The surface that the binder covered on its target, the ribonuclease P protein component from Gammaproteobacteria, spanned strands, neighbouring helices and the loops around them. It mixed hydrophobic side chains with many lysines and arginines. The binder was a helical miniprotein of 69 residues.

The target had this sequence: MSRDFNREKRLLTPRQFKAVFDSPSGKLPGRNVLLLVRENGLPHPRIGLVIGKKSVKLAVERNRIKRQLRETFRLHQMELTGWDIVVISRKGLADLDSPELARQFAKLWRRLSRTPPQAASNPEQGKPAHA

The binder started from this one: SSFYSEEDKEILREFVEEMRETEPDFRKIYDAHKAGDEAEVERLIEKAYEEDPDSEFPQVYQLLRVLDQ

Predicted complex (target, then binder):
């Protein structure tokens, strides 16, 4: 399994997001984010980001936060295998500097990794979207 | 709906309202959805994705659907 962050590691289509929002396996509240997760049956995780302008007003800050989310996800992806993950921003997220964001996101990834999904139960379930 | 608390729904509602207020093309999707015009919603989302593969409109539309359940 590669640590590359390519299209297969991203939630991209409305159908992929719909599956997580309609039938989540769980939620993990973080300090300034909410994670929704769903078992995907794939040999890798996928991540989607919902970083709102109300929670994070400045575009430069939204880009900084997205970059930290993607980088920490990429570094932890092997231990997140089988999860589809949607990250939803909450108030105060932009107040954290980049080292603190990295620490908080790494903590979230480690918490999620302690509850591994049943990835082999239905290998057809998380087929990648064609987009 | 037992999975999403009222606090969760308020978070989702804030995203939908912000997008509706600031993005005219999402407002069209919102209005089509409220009118029950699913074909128009599908057309508008496909158009948004074709114009910008990084568009957040598909994700925020899913939040709107969750809120309307």
């Amino acid at each position: 399994m590669s640590r590359d962050f390519n299209r297969e590691k991203r939630l991209l289509t409305p159908r992929q997001f719909k599956a997580v929002f309609d039938s989540p396996s769980g939620k993990l509240p973080g300090r300034n984010v909410l994670l929704l997760v769903r078992e995907n049956g794939l040999p890798h995780p996928r991540i989607g980001l919902v970083i709102g302008k109300k929670s994070v007003k400045l575009a430069v800050e939204r880009n900084r936060i997205k970059r930290q989310l993607r980088e920490t996800f990429r570094l932890h992806q092997m231990e997140l295998t089988g999860w589809d993950i949607v990250v939803i921003s909450r108030k105060g997220l932009a107040d954290l500097d980049s080292p603190e964001l990295a620490r908080q996101f790494a903590k979230l990834w480690r918490r999620l990794s302690r509850t591994p999904p049943q990835a082999a139960s239905n290998p057809e379930q998380g087929k990648p979207a064609h987009a | 709906s037992s999975f999403y608390s009222e606090e969760d729904k308020e978070i989702l509602r804030e995203f939908v309202e912000e997008m509706r207020e600031t993005e005219p093309d999402f407002r069209k999707i919102y209005d089509a959805h409220k009118a029950g015009d699913e074909a128009e919603v599908e057309r508008l989302i496909e158009k948004a994705y074709e114009e910008d593969p990084d568009s957040e409109f598909p994700q925020v539309y899913q939040l709107l659907r969750v809120l309307d359940q």

All structures and binding outcomes here were computed predictions, not measurements. Each mutant was compared with its parent, meaning the best design up to that point.

Carrying Glu18→Asp, the first mutant was predicted to bind about as well as the parent. In the binder's first helix, the glutamate had rested against target Lys53, whereas the shorter aspartate met target Lys54. Either way an acid lay beside a lysine-rich loop, which may be why little changed. Glu18 stayed.

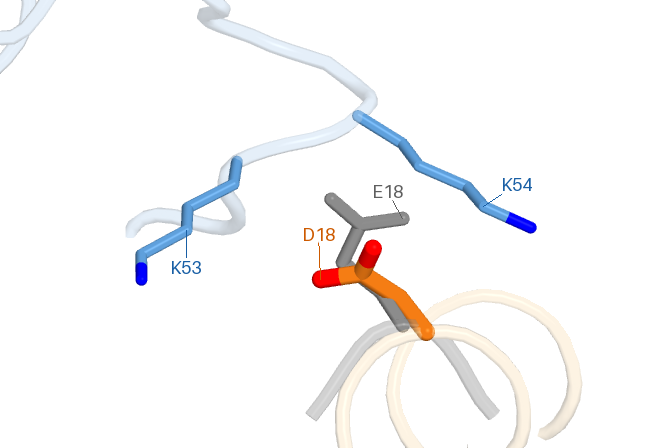
Binder Glu18→Asp beside target Lys53 and Lys54, with the old side chain gray, the new one orange and target residues blue. In every panel, a dashed line is a polar contact in that particular model; only those that persist from model to model count as bonds in the text.

Given Arg65→Ser, the binder was expected to bind less readily. Arg65, in its fourth helix, had formed a salt bridge with target Asp22 and leaned against target Lys18 despite their like charges. The mutant could not be placed reliably on the target, so losing those contacts was only a possible cause. The parent was retained.

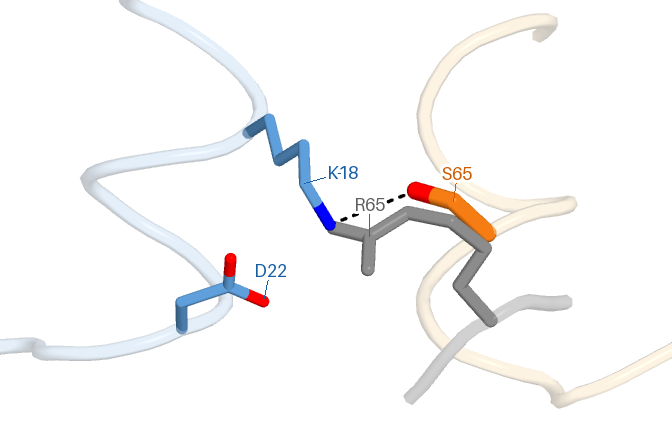
Binder Arg65→Ser, with target Lys18 and Asp22.

With Glu23→Asp, the modelled grip was about the same. Shortening this binder loop residue removed its salt bridge to target Lys53, and binder Phe15 also lost touch with target Ile88. The bridge apparently contributed little, as is common for charge pairs exposed to water. The replacement was not kept.

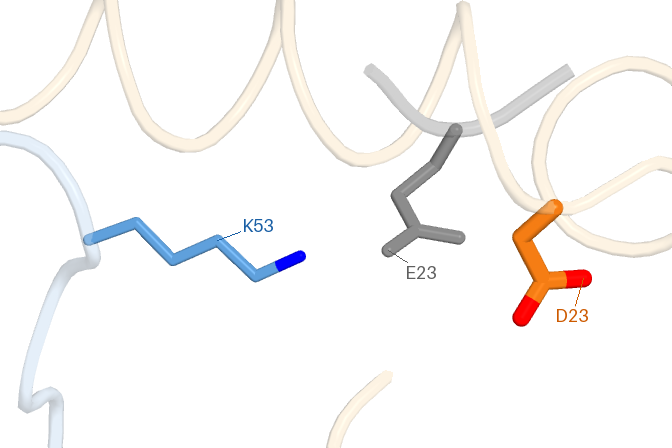
Binder Glu23→Asp, with target Lys53.

Gln62→Glu left the binder no more or less sticky in the prediction. From the fourth helix, the glutamine had touched target Phe17, Lys18 and Phe21. Glutamate held on to Lys18 and Phe21 but brought its negative charge near target Asp22. Attraction to the lysine may have offset that repulsion. Gln62 remained.

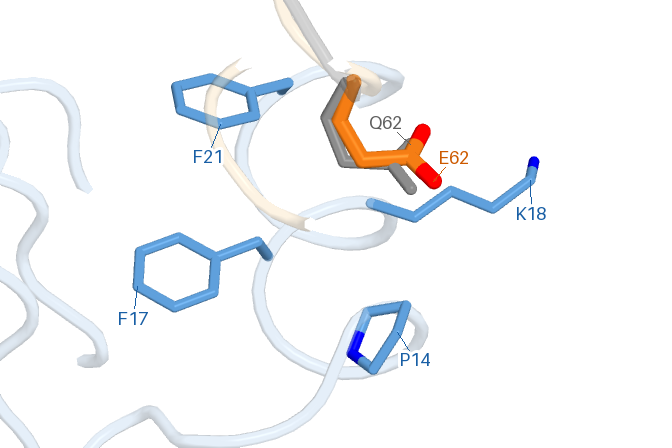
Binder Gln62→Glu, with target Pro14, Phe17, Lys18 and Phe21.

The mutant carrying Glu23→Lys was essentially unchanged in predicted binding. Reversing the charge removed the bridge to target Lys53, and the lysine found no lasting partner. Elsewhere, binder Asp8 paired with target Arg90 and binder Leu12 met target Ile88, while binder Phe15 and Gln59 let go of target Ile88 and Val50, respectively. Position 23 seemed indifferent to charge, and the parent stood.

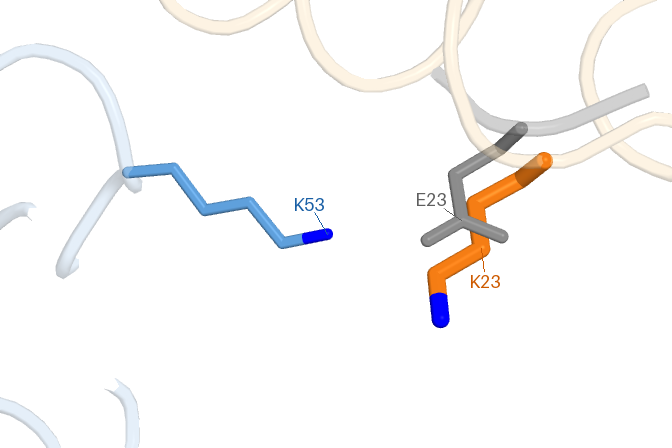
Binder Glu23→Lys, with target Lys53.

After Arg65→Asp, the binder was predicted to engage the target less readily. An acid now replaced the base that had paired with target Asp22, so repulsion was plausible. However, no dependable bound arrangement emerged to confirm that reading, and the arginine was kept.

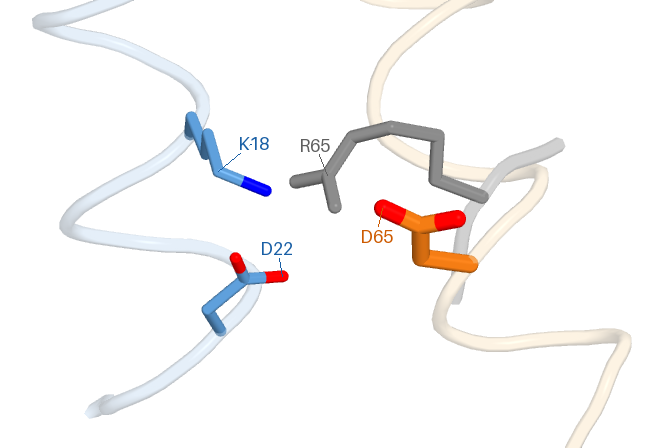
Binder Arg65→Asp, with target Lys18 and Asp22.

With Tyr4→Val, the computed grip was worse. In the binder's opening loop, the tyrosine had lain against target Leu36 and hydrogen-bonded to the backbone of target Phe21. Valine had neither the reach nor the hydroxyl, which probably mattered, although the mutant's position on the target was uncertain. Tyr4 stayed.

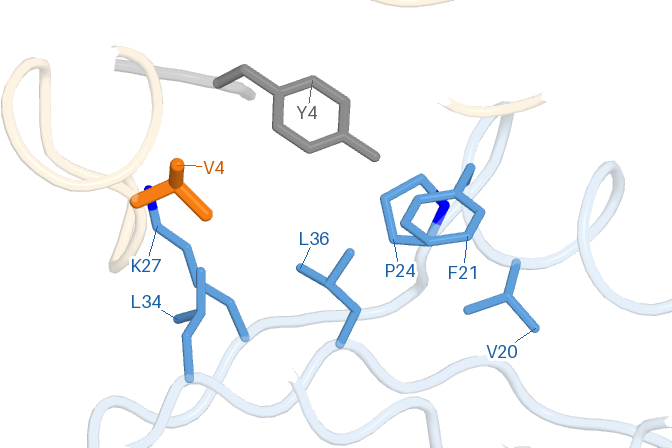
Binder Tyr4→Val, laid onto the parent's pose, with target Val20, Phe21, Pro24, Lys27, Leu34 and Leu36.

Ile11→Leu made the binder stickier toward the target in the prediction. From the first helix, isoleucine had contacted only target Arg90. Leucine kept that contact and also reached Leu34 and Ile88 on the target's strands. Since the side chains were equal in size, the gain likely came from shape, with a branch farther from the backbone fitting this hydrophobic patch better. This mutant became the parent.

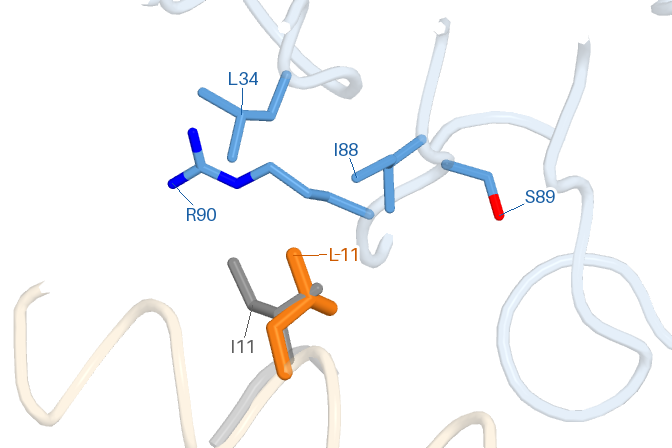
Binder Ile11→Leu, with target Leu34, Ile88, Ser89 and Arg90.

Carrying both Asp54→Trp and Arg65→Trp, the binder was impaired in predicted binding. In a binder loop, Asp54 had only grazed target Arg10 and Lys66, and its successor settled against target Arg70. Trp65 gave up the arginine's contacts with target Lys18 and Asp22 and made no stable ones of its own. Binder Asp8 gained a bridge to target Arg90, and binder Gln59 touched target Phe21. Neither replacement could be blamed alone, and both were dropped.

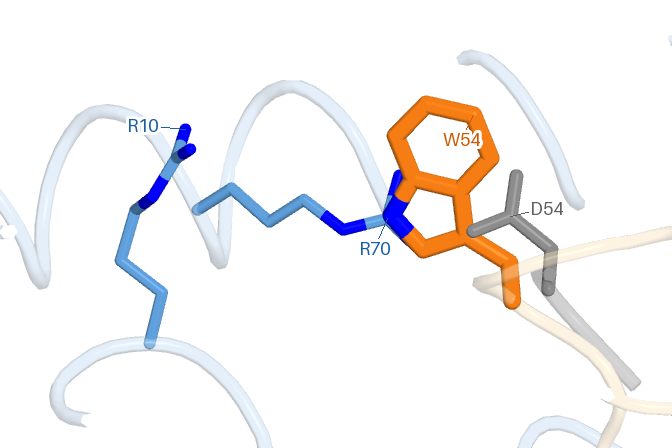
Binder Asp54→Trp, with target Arg10 and Arg70.

With Ile45→Val, the binder was expected to hold on about as well as before. Isoleucine in the third helix had just brushed target Pro14, and valine sat against it more fully. This small adjustment between similar hydrophobic residues apparently counted for little, so Ile45 remained.

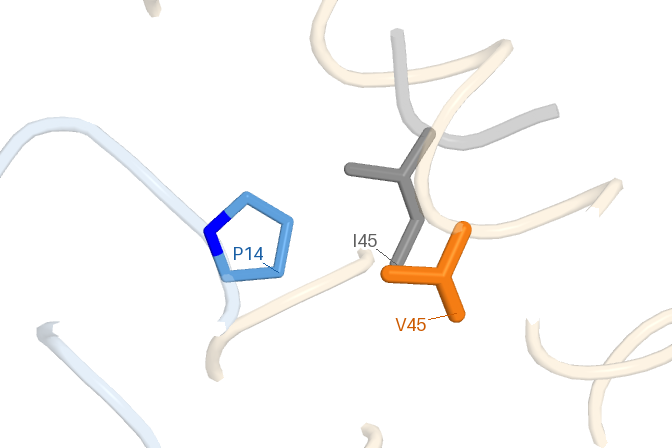
Binder Ile45→Val, with target Pro14.

Phe15→His rendered the binder far stickier, as modelled. The phenylalanine, in the first helix, had contacted target Val50, Gly52 and Ile88. Histidine still covered Val50 and Ile88, and it added a hydrogen bond to the backbone of target Ser89. A smaller side chain may have fitted better against these strands, and the bond may have helped, but this comparison could not separate the two effects. His15 was carried forward.

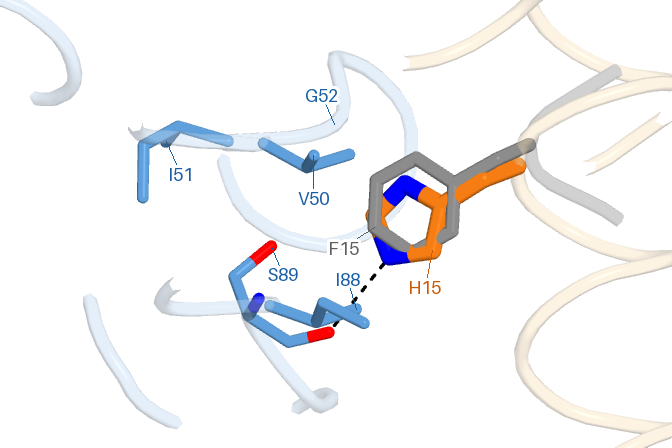
Binder Phe15→His, with target Val50, Ile51, Gly52, Ile88 and Ser89.

Bearing Glu56→Val and Gln62→Tyr, both in the fourth helix, the next mutant had weaker predicted binding than its parent. Glu56 had touched target Val50, hydrogen-bonded to the backbone of target Ile51 and bridged to target Lys66, whereas valine merely skimmed target Leu49. Tyr62 kept the glutamine's partners and added target Pro14. Binder Gln59 also lost its bond to the target's Leu49 backbone, and binder Arg65 no longer rested on target Lys18. The lost polar contacts were a plausible cause, though neither replacement was tested alone. Both were discarded.

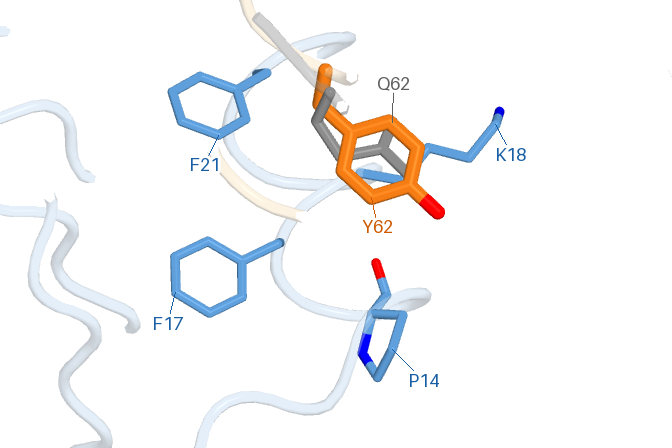
Binder Gln62→Tyr, with target Pro14, Phe17, Lys18 and Phe21.

Given His15→Leu and Arg65→Gln, the binder was computed to bind much as before. Leu15 retained only target Val50, Gln65 had no persistent partner, and binder Leu11 slipped off target Leu34 and Arg90. In exchange, binder Thr22 met target Lys53, binder Ile45 met target Pro14, and the backbone of binder Pro53 hydrogen-bonded to target Arg10.

The contacts did not readily explain this tie. In this combination, at least, neither the bond to target Ser89 nor the bridge to target Asp22 was indispensable. The parent kept His15 and Arg65.

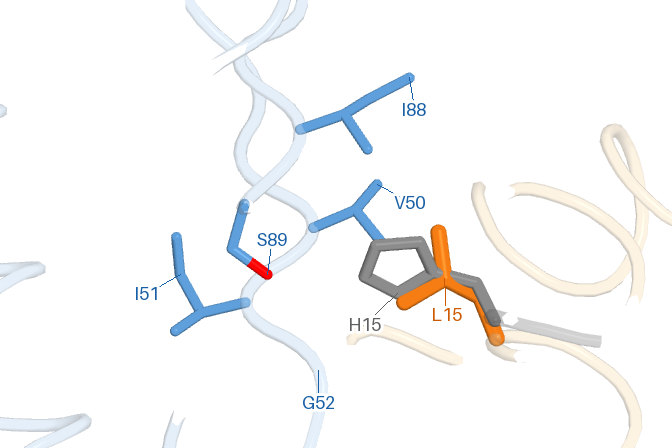
Binder His15→Leu, with target Val50, Ile51, Gly52, Ile88 and Ser89.

With Phe3→Glu and Leu11→Asn, the predicted grip was far worse. In the opening loop, Phe3 had lain across target Pro24, Gly26 and Lys27, with a backbone hydrogen bond to that lysine. Leu11 had covered target Leu34, Ile88 and Arg90. Making both positions polar probably removed important hydrophobic packing, but the mutant had no trustworthy placement, and the damage could not be divided between the replacements. Neither was kept.

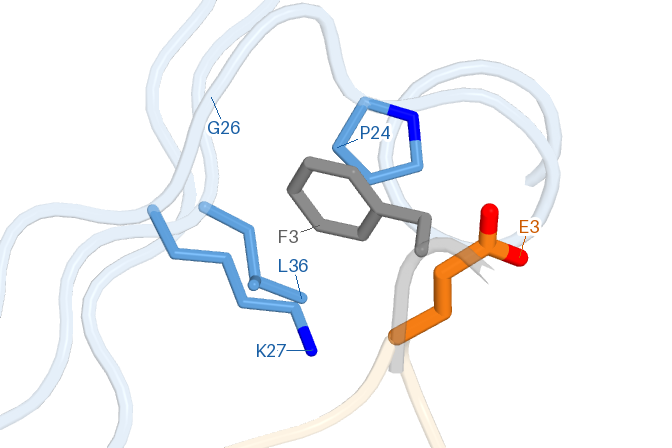
Binder Phe3→Glu, with target Pro24, Gly26, Lys27 and Leu36.

Leu63→Met was predicted to make the binder stickier. From the fourth helix, leucine had reached only target Phe21, while methionine extended to target Val50 and Ile88 as well. Its longer, flexible chain seemed to fill the hydrophobic space between the target's helix and strands, outweighing a lost salt bridge between binder Glu21 and target Lys54. This mutant took over as parent.

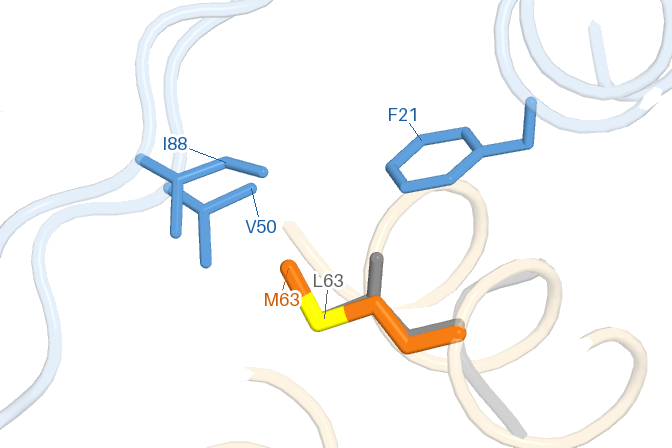
Binder Leu63→Met, with target Phe21, Val50 and Ile88.

Carrying Leu12→Tyr and Tyr49→Phe, the binder improved in computed binding. In its first helix, Leu12 had scarcely reached target Phe21 and Ile88, and the larger tyrosine pressed against both. In its third helix, Tyr49 had touched the target's own Leu12 and hydrogen-bonded to that residue's backbone. Lacking the hydroxyl, Phe49 lay on target Thr13 and Pro14 instead. Binder Asp8 also settled against target Lys27. Fuller packing was a likely explanation, but the credit belonged to the pair, and both went forward.

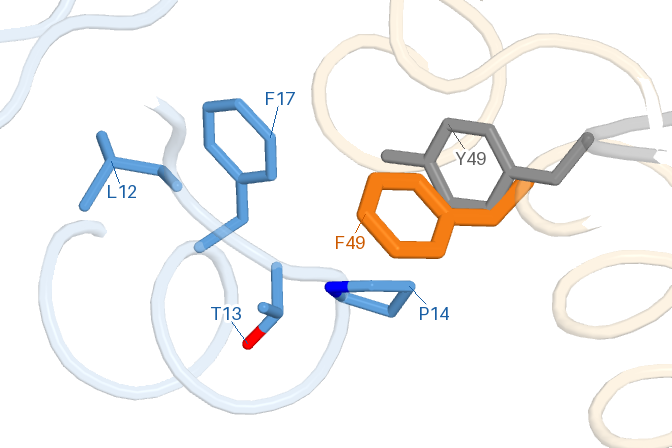
Binder Tyr49→Phe, with target Leu12, Thr13, Pro14 and Phe17.

After Phe49→Arg, the binder was expected to bind about as readily as its parent. Arginine preserved the contacts with target Thr13 and Pro14 and restored the bond to the target's Leu12 backbone, but it approached the like charge of target Arg7. Binder Asp54 gained a bridge to target Arg10, while binder Ile45 left target Pro14. Gains and costs may have cancelled, and Phe49 stayed.

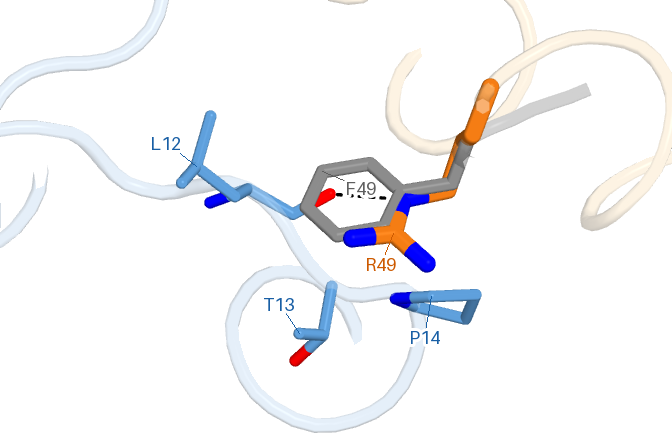
Binder Phe49→Arg, with target Leu12, Thr13 and Pro14.

The best design overall therefore carried Ile11→Leu, Leu12→Tyr, Phe15→His, Tyr49→Phe and Leu63→Met. It was predicted to bind far better than the starting design, and its interface was modelled with confidence.

Its sequence was: SSFYSEEDKELYREHVEEMRETEPDFRKIYDAHKAGDEAEVERLIEKAFEEDPDSEFPQVYQMLRVLDQ

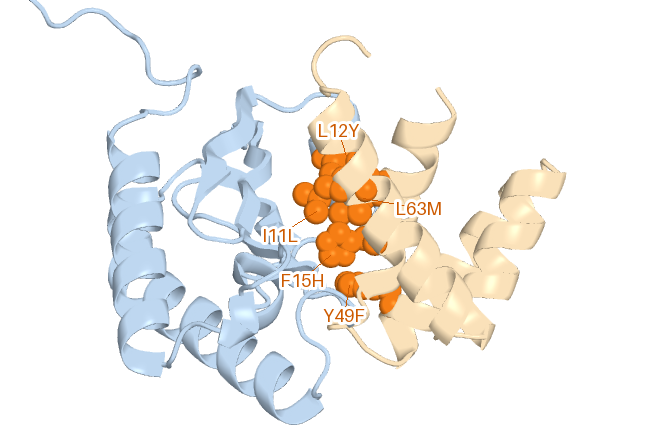
The whole final complex, with the target pale blue, the binder pale orange and the side chains that differed from the start as orange spheres.

Taken together, the predictions favored close coverage of the target's hydrophobic patch at Phe21, Leu34, Val50 and Ile88. On the binder, that meant leucine over isoleucine at 11 and the longer reach of methionine at 63. Tyrosine at 12 joined the same cluster, although its benefit was seen only alongside phenylalanine at 49. At 15, histidine was strongly preferred to phenylalanine, and the tolerance of leucine in a double mutant suggested that size might matter as well as hydrogen bonding.

Around that centre, the predictions favored keeping the binder's aromatic Tyr4 and, on the evidence of paired replacements, its Phe3 and acidic Glu56. Arginine was the safest choice at 65, facing target Asp22, though glutamine was tolerated in one combination. Binder positions 18, 23 and 45 accepted the changes tried, as did 62 with glutamate and 49 with arginine. The choices to avoid were valine at 4, a short polar or acidic residue at 65, tryptophans at both 54 and 65, valine at 56 combined with tyrosine at 62 and, most of all, polar side chains at 3 and 11 together.